Mutating a minibinder against UDP-galactopyranose mutase

The target was UDP-galactopyranose mutase, a flavoenzyme that interconverts the pyranose and furanose forms of UDP-galactose. The site consisted mainly of a strand, a short helix and their adjoining loops, beside the target's N-terminus. All structures and binding outcomes described here were computed, and none came from an experiment.

Target sequence: MKFKYVVVGAGLAGITIADRIATQRHEKVLMIEKRPQIGGNVYDEYNEAGILVQMYGPHTFHTNDKEVFDYICQYTKWHEYQHRVMSYVNGNFVPMPISLETINQLYNMNLSEDEMDAFIESRKKKIDEIKTSEDVVLSQGGQDIYEKFFKYFTIKQWGVSPAELDKSVISRIPFRKNRDTRYFTDKYQGNPQGGFAQMCRNMVNHPEIKIMLNTDYKEVIDSIEYEKLIYTGPLDYYFDNELGKLKWRSIKFIFETHDCESYQPVASTRWPMDYDYTRITEFKKLTGQKSDKTTILKEIPCDGEEPFYTFPTAEWKALAQQYRDKAAQEKNVIFLGRLAEYKYYDMDDVIRRALDVFKEIEQGR

Starting 69-residue binder: REELMLRIIELYVRSQDASPEIKATPEYKELMKWNENAKAALFYGTKPEDEIERELDYWERVFEELAAR

Co-folded model of the target and the binder:
Amino acid sequence: MKFKYVVVGAGLAGITIADRIATQRHEKVLMIEKRPQIGGNVYDEYNEAGILVQMYGPHTFHTNDKEVFDYICQYTKWHEYQHRVMSYVNGNFVPMPISLETINQLYNMNLSEDEMDAFIESRKKKIDEIKTSEDVVLSQGGQDIYEKFFKYFTIKQWGVSPAELDKSVISRIPFRKNRDTRYFTDKYQGNPQGGFAQMCRNMVNHPEIKIMLNTDYKEVIDSIEYEKLIYTGPLDYYFDNELGKLKWRSIKFIFETHDCESYQPVASTRWPMDYDYTRITEFKKLTGQKSDKTTILKEIPCDGEEPFYTFPTAEWKALAQQYRDKAAQEKNVIFLGRLAEYKYYDMDDVIRRALDVFKEIEQGR
Amino acid sequence: REELMLRIIELYVRSQDASPEIKATPEYKELMKWNENAKAALFYGTKPEDEIERELDYWERVFEELAAR
């Protein structure tokens, strides 16, 4: 049995490239996925209460990239949704990103837009040389904003202080000097109507695509005849960790279903200082679903086996670069996506990357 | 071992072309679950190869009978 391509991983990167190959080149693709379902980290399903739940953490699709947006709209109807986030600080929910509304609510003030610049300027700390994310935040917002929104949140999220992160990780405070409380300002924001998993099933619904679930590719790859491998799994795992294991941030998920129509003011709340979780998501507020019940997700970042986020510190960037240098020497293997490139990608970036790789394939690459 | 693994994979892939009616049967669902476990068992050596081969002979026959309906 022979395939033109084997795609390791059936996440959004793998699904996008498999769809492009099958539909545009009419070439045979085998996808190999370790999980019992496709969709990777965007996988969602209806729970026992009938709530559409994003099983590997919440996602809102947002982009300015028209080609990417037009691409996904071939496979789903669009639920337009403008994402709003609030932080729980000093016993109250305040909007994010830090805006005029945030400042007035947090400090019990009635500033105008014209007065906000002076207020922020009065809080800034002078720092002669900006080296770290801590330096960036202190120089732009001062000590109190740093502690309330950045310091402890970052420690929960990454297990390291902003003082240990390069300035490029938190390169600015995204102050909003107006009353717009939307978290993203991208032109296209929303979610697939009916869910991400349904969108993914539509994308791979093609005779040239075969999918092997519940399978580690290493168990089977030596028995399969193919011309090229497209690898979307963890970069270090491909090389059997021979240069050492890359650091990944994992997340513990706690799902709760409540007998109420609404749990919190917006779909997403952040918890920078209180409790062990960083974020609570209320799924029906993402999807627009109506119910007399609601399901939430509490996220607790941790050091675990499941890779969700790359670590942005210099040590791990350097090790990742050594692995990427090895990857560049692999013949007939393409490394694609967040895990395989050890790079932070949002959903639109992942799709953009996969579409660009497909254009290279079309050009004889 | 590699030849046995190839047969397991070929059954998995071939069975995906089955009709929706066949895929709804309990026999198909059991075949797919068996197949998923058999690949790991063969690769890690947790089950004797001759036992896996007998199971594969059985499931190949079951699928042929389902596909003939």
């Amino acid at each position: 049995m022979k395939f033109k391509y084997v795609v390791v991983g059936a996440g959004l990167a793998g699904i996008t490239i498999a769809d492009r190959i099958a539909t545009q080149r009419h070439e045979k693709v085998l996808m190999i996925e370790k999980r019992p379902q496709i969709g990777g980290n965007v996988y969602d399903e209806y729970n026992e209460a009938g709530i559409l739940v994003q099983m590997y953490g919440p996602h809102t699709f947002h982009t300015n990239d028209k080609e990417v947006f037009d691409y996904i709209c071939q496979y789903t109807k669009w639920h337009e949704y403008q994402h709003r986030v609030m932080s729980y600080v000093n016993g109250n929910f305040v909007p994010m990103p830090i805006s005029l509304e945030t400042i007035n609510q947090l400090y019990n003030m009635n500033l105008s837009e014209d007065e906000m610049d002076a207020f922020i300027e009065s809080r800034k700390k002078k720092i002669d040389e900006i080296k770290t994310s801590e330096d960036v935040v202190l120089s732009q917002g001062g000590q109190d904003i740093y502690e309330k929104f950045f310091k402890y949140f970052t420690i929960k999220q990454w297990g390291v202080s902003p003082a240990e992160l390069d300035k490029s990780v938190i390169s600015r405070i995204p102050f909003r000097k107006n009353r717009d409380t939307r978290y993203f300002t991208d032109k296209y924001q929303g979610n697939p109507q009916g869910g991400f998993a349904q969108m993914c099933r539509n994308m791979v619904n093609h005779p040239e695509i075969k999918i092997m679930l519940n399978t580690d590719y290493k168990e089977v790859i030596d028995s399969i005849e193919y011309e090229k491998l497209i690898y979307t799994g963890p970069l270090d795992y491909y090389f059997d960790n021979e240069l050492g294991k890359l650091k990944w941030r994992s997340i513990k998920f706690i799902f709760e279903t409540h007998d109420c129509e609404s749990y919190q003011p917006v779909a997403s709340t952040r918890w920078p200082m209180d409790y062990d979780y960083t974020r609570i998501t209320e799924f029906k507020k993402l999807t627009g679903q109506k119910s007399d019940k609601t399901t939430i997700l509490k996220e607790i970042p941790c050091d675990g086996e499941e890779p969700f986020y790359t670590f942005p510190t210099a040590e791990w960037k350097a090790l990742a670069q050594q692995y990427r240098d090895k990857a560049a020497q692999e013949k007939n293997v393409i490394f694609l996506g967040r895990l395989a490139e050890y790079k932070y990608y949002d959903m639109d970036d992942v799709i953009r990357r996969a579409l660009d790789v497909f254009k290279e394939i079309e050009q004889g690459r | 071992r590699e030849e046995l693994m190839l047969r397991i994979i070929e059954l998995y892939v071939r069975s995906q072309d089955a009709s929706p009616e066949i895929k709804a049967t309990p026999e198909y669902k059991e075949l797919m679950k068996w197949n998923e476990n058999a690949k790991a068992a063969l690769f890690y050596g947790t089950k004797p190869e001759d036992e896996i081969e007998r199971e594969l002979d059985y499931w190949e026959r079951v699928f042929e009978e389902l596909a003939a309906r």

The binder's helix 1 lay against the target's M1 and F3, the strand from K210 to L213, and V220, S223 and I224. Its helix 3 met the target between M212 and V220. Each step mutated the binder and compared it with the reference, meaning the best design so far, initially the starting sequence.

1. D17P replaced a helix 1 aspartate that formed a salt bridge with target K210. In silico, the mutation lowered affinity, and it was dropped. Proline made no lasting contact, and binder V13 lost its packing against target F3. Losing the link to K210 probably contributed, as might proline's tendency to disturb a helix, since it lacks a backbone amide hydrogen.

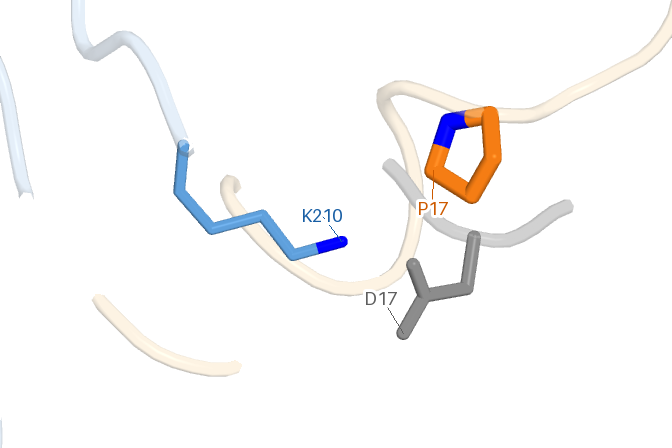
D17P beside target K210, with the old side chain in gray, the new one in orange and the target in blue. The close-ups each come from a single predicted structure, whose polar contacts are dashed; only those that persist from model to model count as bonds in the text.

2. E2R, Y12M and K33H came together. E2 had grazed target D222 and S223, Y12 had rested on target M212 and hydrogen-bonded to the L213 backbone, and K33 had no stable partner on the target. Relative to the reference, the variant was predicted to bind better, and it became the new reference. R2 hydrogen-bonded to the backbone of target D222 and leaned on S223, M12 kept only the packing on target M212, and H33 stayed out of contact. Binder Y44 gained a hydrogen bond to target E219. Arginine plausibly suited the acidic D222 region better than glutamate had, but no mutation could be credited alone.

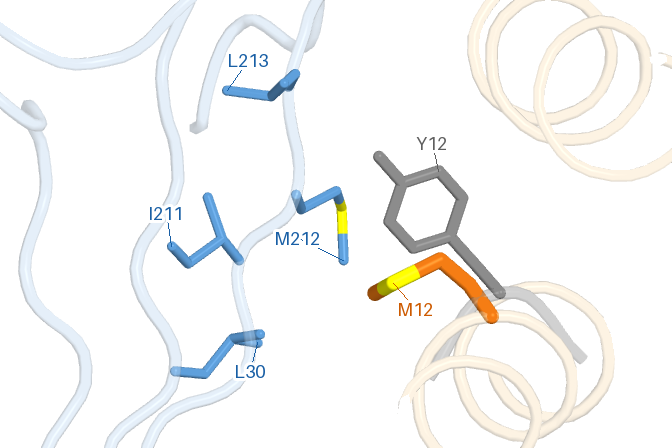
Y12M with target L30, I211, M212 and L213.

3. L6A, A40M and Y44W changed two residues that only brushed the target, L6 at S223 and A40 at E219, and a tyrosine that packed and hydrogen-bonded with target E219. The modelled complex was about as tight as with the reference, which was kept. M40 now lay against target E219, while A6 and W44 made only glancing contact. Among other shifts, binder K39 gained a salt bridge to target E219 but left M212, and binder F43 left target K218. Gains and losses may have cancelled.

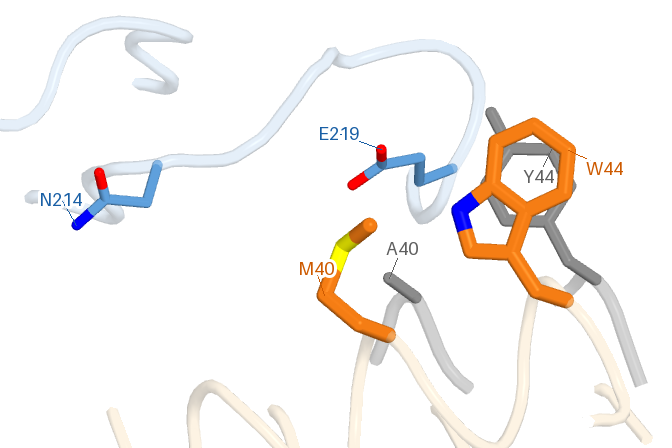
Y44W and A40M with target N214 and E219.

4. F43K replaced a helix 3 ring that lay across target K218 and E219. With this mutation on the binder, predicted binding fell far below the reference, so F43 stayed. The lysine packed against target E219 and formed a salt bridge with D222, but the K218 contact disappeared, as did binder Y44's hydrogen bond to E219. Charged side chains have nonpolar stems that a ring can cover, and an exposed salt bridge was apparently a poor substitute for that packing.

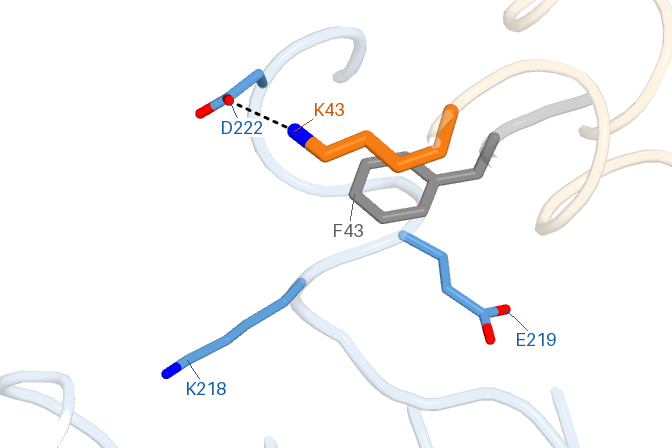
F43K with target K218, E219 and D222.

5. M5T shortened a helix 1 residue that rested against target S223. Carrying it, the computed complex appeared less stable than the reference, and methionine was retained. Threonine touched target V220 as well as S223, so the contacts did not explain the decline. One possibility was that its beta-branched side chain suited the helix less well.

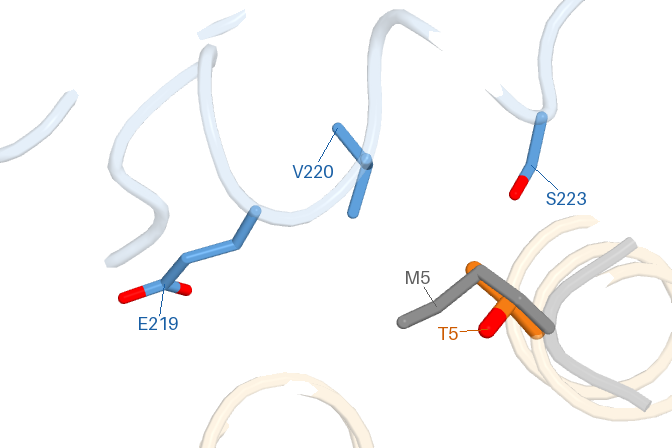
M5T with target E219, V220 and S223.

6. E10D trimmed a glutamate that packed against target M1 and hydrogen-bonded to its backbone. In silico, affinity was essentially unaltered, and the reference stood. The shorter aspartate scarcely reached M1, suggesting that the glutamate's contacts with the target's N-terminus contributed little.

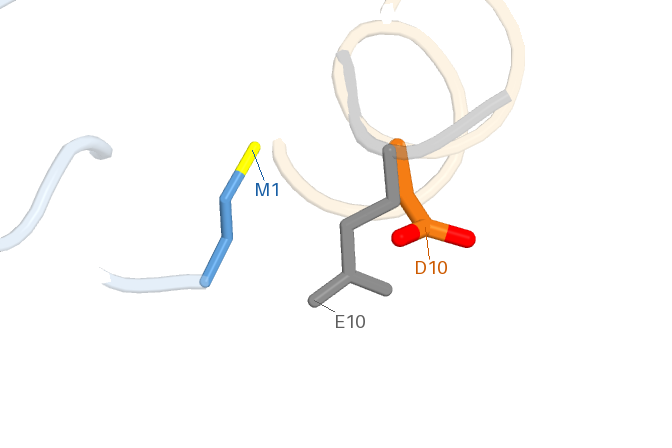
E10D beside target M1.

7. M12N put a small amide in place of a methionine that lay against target M212. Relative to the reference, this binder was expected to bind better, and N12 was carried forward. Asparagine still touched M212, while the hydrogen bonds from binder R2 to target D222 and from binder Y44 to target E219 were lost. The benefit belonged to this single mutation, although the contacts offered no clear reason for it.

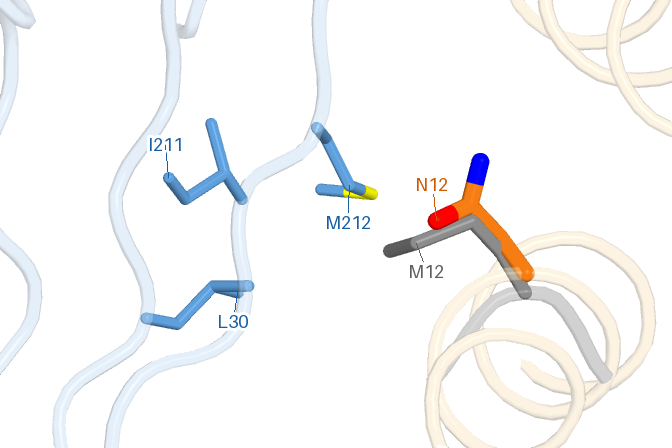
M12N with target L30, I211 and M212.

8. R2N, D17S and F43I altered residues that, respectively, leaned on target S223, paired with K210, and covered K218 and E219. The resulting complex was predicted to be looser than with the reference, and the set was discarded. N2 hydrogen-bonded to target S223, S17 lost touch with the target, and I43 reached target E219 but not K218. Binder V13 also came away from target M1 and F3, while new hydrogen bonds to the target backbone formed elsewhere. The lost K210 and K218 contacts echoed steps 1 and 4 and were plausible causes, though their effects could not be separated.

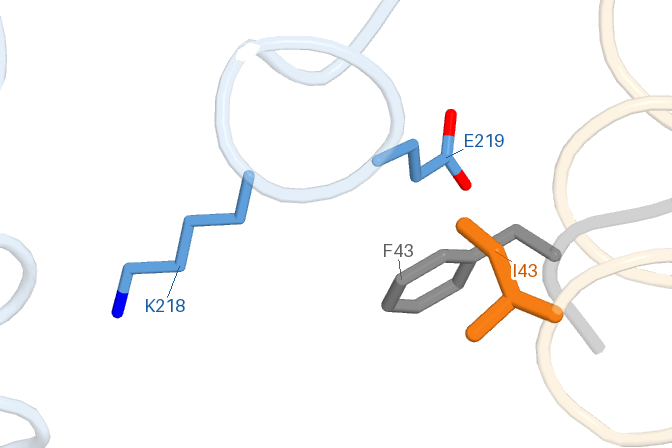
F43I with target K218 and E219.

9. L6Q, K39P and I52V spanned three helices. L6 had skimmed target M1 and S223, K39 had packed against target M212, T215 and V220 with a hydrogen bond to T215, and I52 had made no persistent target contact. With these mutations on the binder, predicted binding went up, giving a new reference. Q6 settled against target S223, P39 touched only target V220, and V52 remained off the interface. Binder R2 regained its bond to the target's D222 backbone and binder I9 reached S223, while binder N12 left target M212. A closer fit along the target's D222 to I224 loop may have outweighed the losses, but the responsible mutation was not isolated.

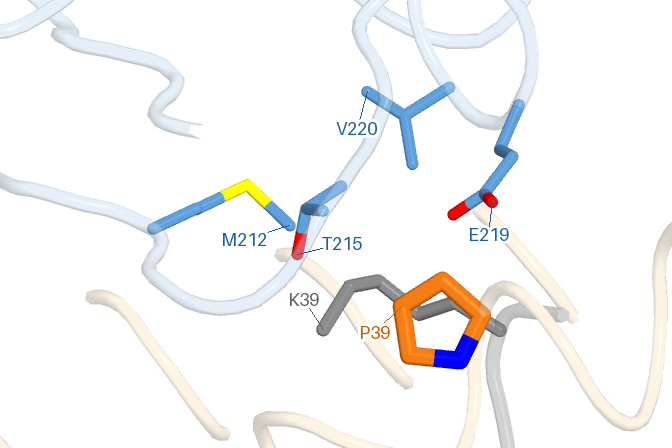
K39P with target M212, T215, E219 and V220.

10. I9Y, Q16M and E36G were combined. I9 had nestled among target M212, V220, S223 and I224, Q16 had packed against target K210 and I211 and hydrogen-bonded to the I211 backbone, and E36 had rested on target L213. Carrying these mutations, the modelled complex appeared far less stable than the reference, and none was kept. The binder could not be placed reliably, so its new contacts were unknown. Tyrosine may have been too bulky for the space isoleucine filled, but methionine also removed a hydrogen-bonding amide, and glycine could have loosened helix 3.

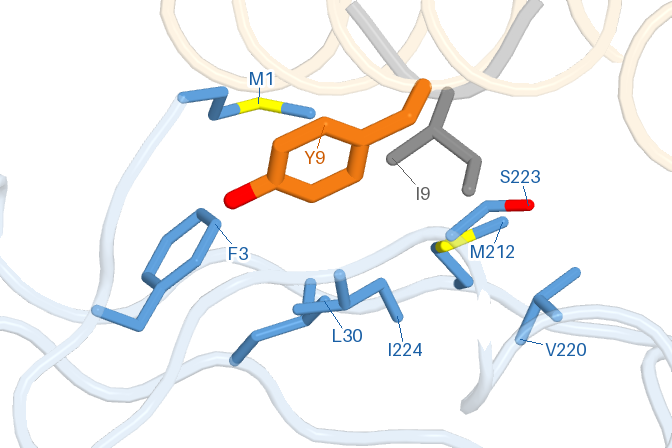
I9Y, with the variant laid onto the earlier design's pose, among target M1, F3, L30, M212, V220, S223 and I224.

11. D17N removed the charge from the aspartate paired with target K210. In silico, affinity stayed about the same, and D17 remained. Asparagine hydrogen-bonded to K210, and a backbone hydrogen bond appeared between binder E36 and target N214. Taken with the proline and serine variants, which both lost K210, this suggested that a polar contact with that lysine mattered more than a full charge.

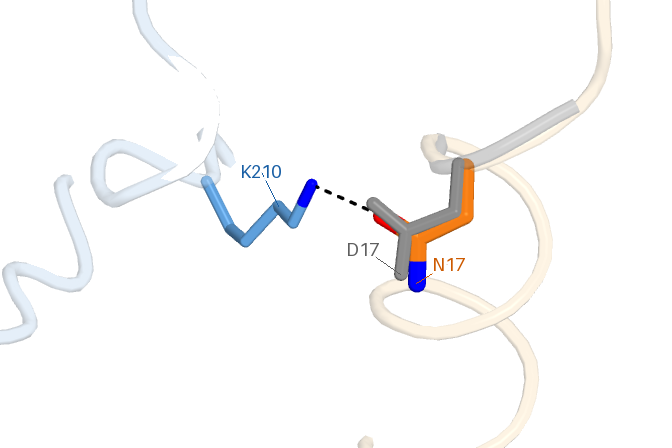
D17N beside target K210.

12. Q6D, I9V and E36P changed the glutamine on target S223, the isoleucine among target M212, V220, S223 and I224, and the glutamate on target L213. The computed complex was looser than with the reference, so the mutations were left behind. D6 added a hydrogen bond to target S223 and P36 lay against target N214, while V9 kept target M212 and V220 but no longer reached S223 or I224. Valine may have underfilled the hydrophobic patch, although the proline in helix 3 or the new aspartate could also have cost something.

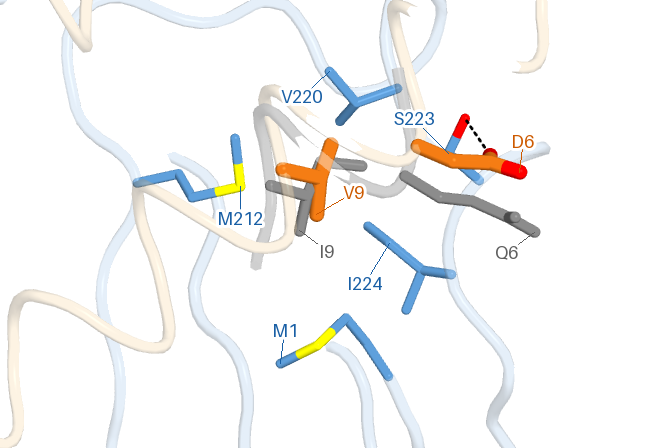
I9V and Q6D with target M1, M212, V220, S223 and I224.

13. I9S, E10K and N37D replaced that same isoleucine, a glutamate lying on target M1, and an asparagine with no regular target partner. Relative to the reference, the variant was predicted to bind worse, and it was not adopted. S9 only grazed target M1, M212, V220 and S223. K10 still lay on target M1, D37 made no lasting contact, and binder M5 picked up target V220. Lost nonpolar packing at position 9 was the likeliest explanation, with the charge changes untested on their own.

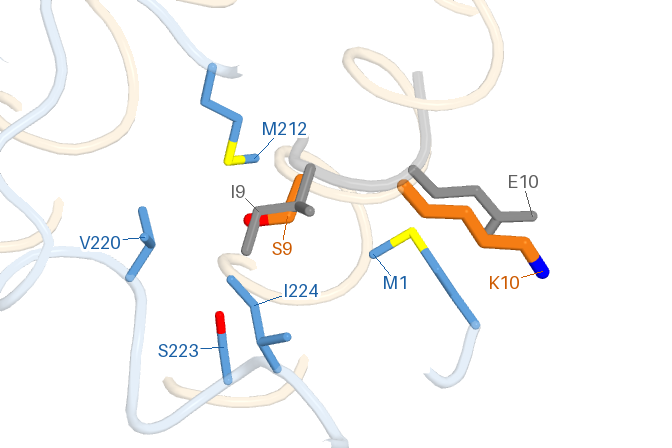
I9S and E10K with target M1, M212, V220, S223 and I224.

14. Q16V exchanged the glutamine that touched target K210 and I211 and hydrogen-bonded to the I211 backbone. With valine on the binder, predicted binding went down, and Q16 was retained. V16 packed against target I211 and L213 without the hydrogen bond. Other contacts rearranged, with binder V13 losing target F3 and binder N12 regaining target M212. The exposed backbone of the target strand probably favored a polar partner, which valine's side chain could not supply.

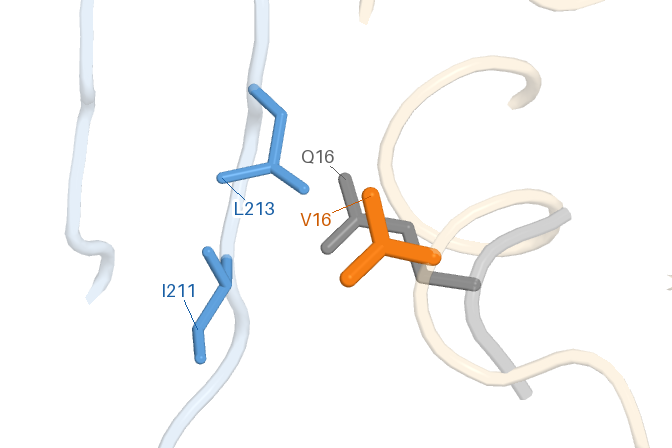
Q16V, with the old binder laid onto the new pose, beside target I211 and L213.

15. R2E, Q6K and E36N were made together. R2 had hydrogen-bonded to the backbone of target D222, both R2 and Q6 had leaned on target S223, and E36 had touched target L213. Carrying these mutations, the modelled complex appeared about as stable as the reference, which stayed in place. E2 merely brushed target D222 and S223, K6 kept the S223 contact, and N36 packed against target L213 and hydrogen-bonded to its backbone. Either the new bond offset the lost one, or these positions were fairly tolerant.

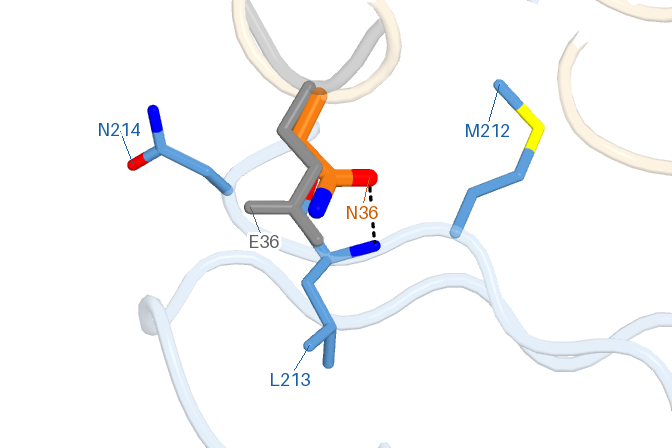
E36N with target M212, L213 and N214.

The best design was the reference established in step 9, which differed from the start by E2R, L6Q, Y12N, K33H, K39P and I52V. It was predicted to bind far better than the starting binder, and its interface was modelled with confidence.

Final sequence: RRELMQRIIELNVRSQDASPEIKATPEYKELMHWNENAPAALFYGTKPEDEVERELDYWERVFEELAAR

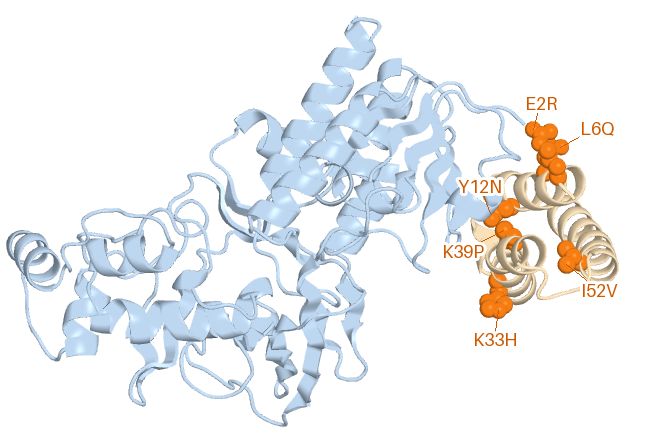
The whole final complex, with the target in pale blue, the binder in pale orange and the side chains that differ from the start as orange spheres.

Overall, the predictions favored nonpolar packing on the target's short helix and nearby loop, together with polar contacts along its strand. Single mutations supported phenylalanine at binder position 43 over target K218 and E219, methionine at 5 beside target S223, glutamine at 16 for the target's I211 backbone, and aspartate or asparagine at 17 for target K210. Asparagine was preferred to methionine at 12. Isoleucine seemed the best fit at 9, against target M212, V220 and I224, although every alternative there came with other mutations. Binder positions 2, 6, 10 and 36 appeared more forgiving of polar substitutions. The predictions argued against a much larger or a smaller residue at 9, threonine at 5, losing the hydrogen bond at 16, proline at 17, and especially trading the ring at 43 for lysine, even when that gained a salt bridge.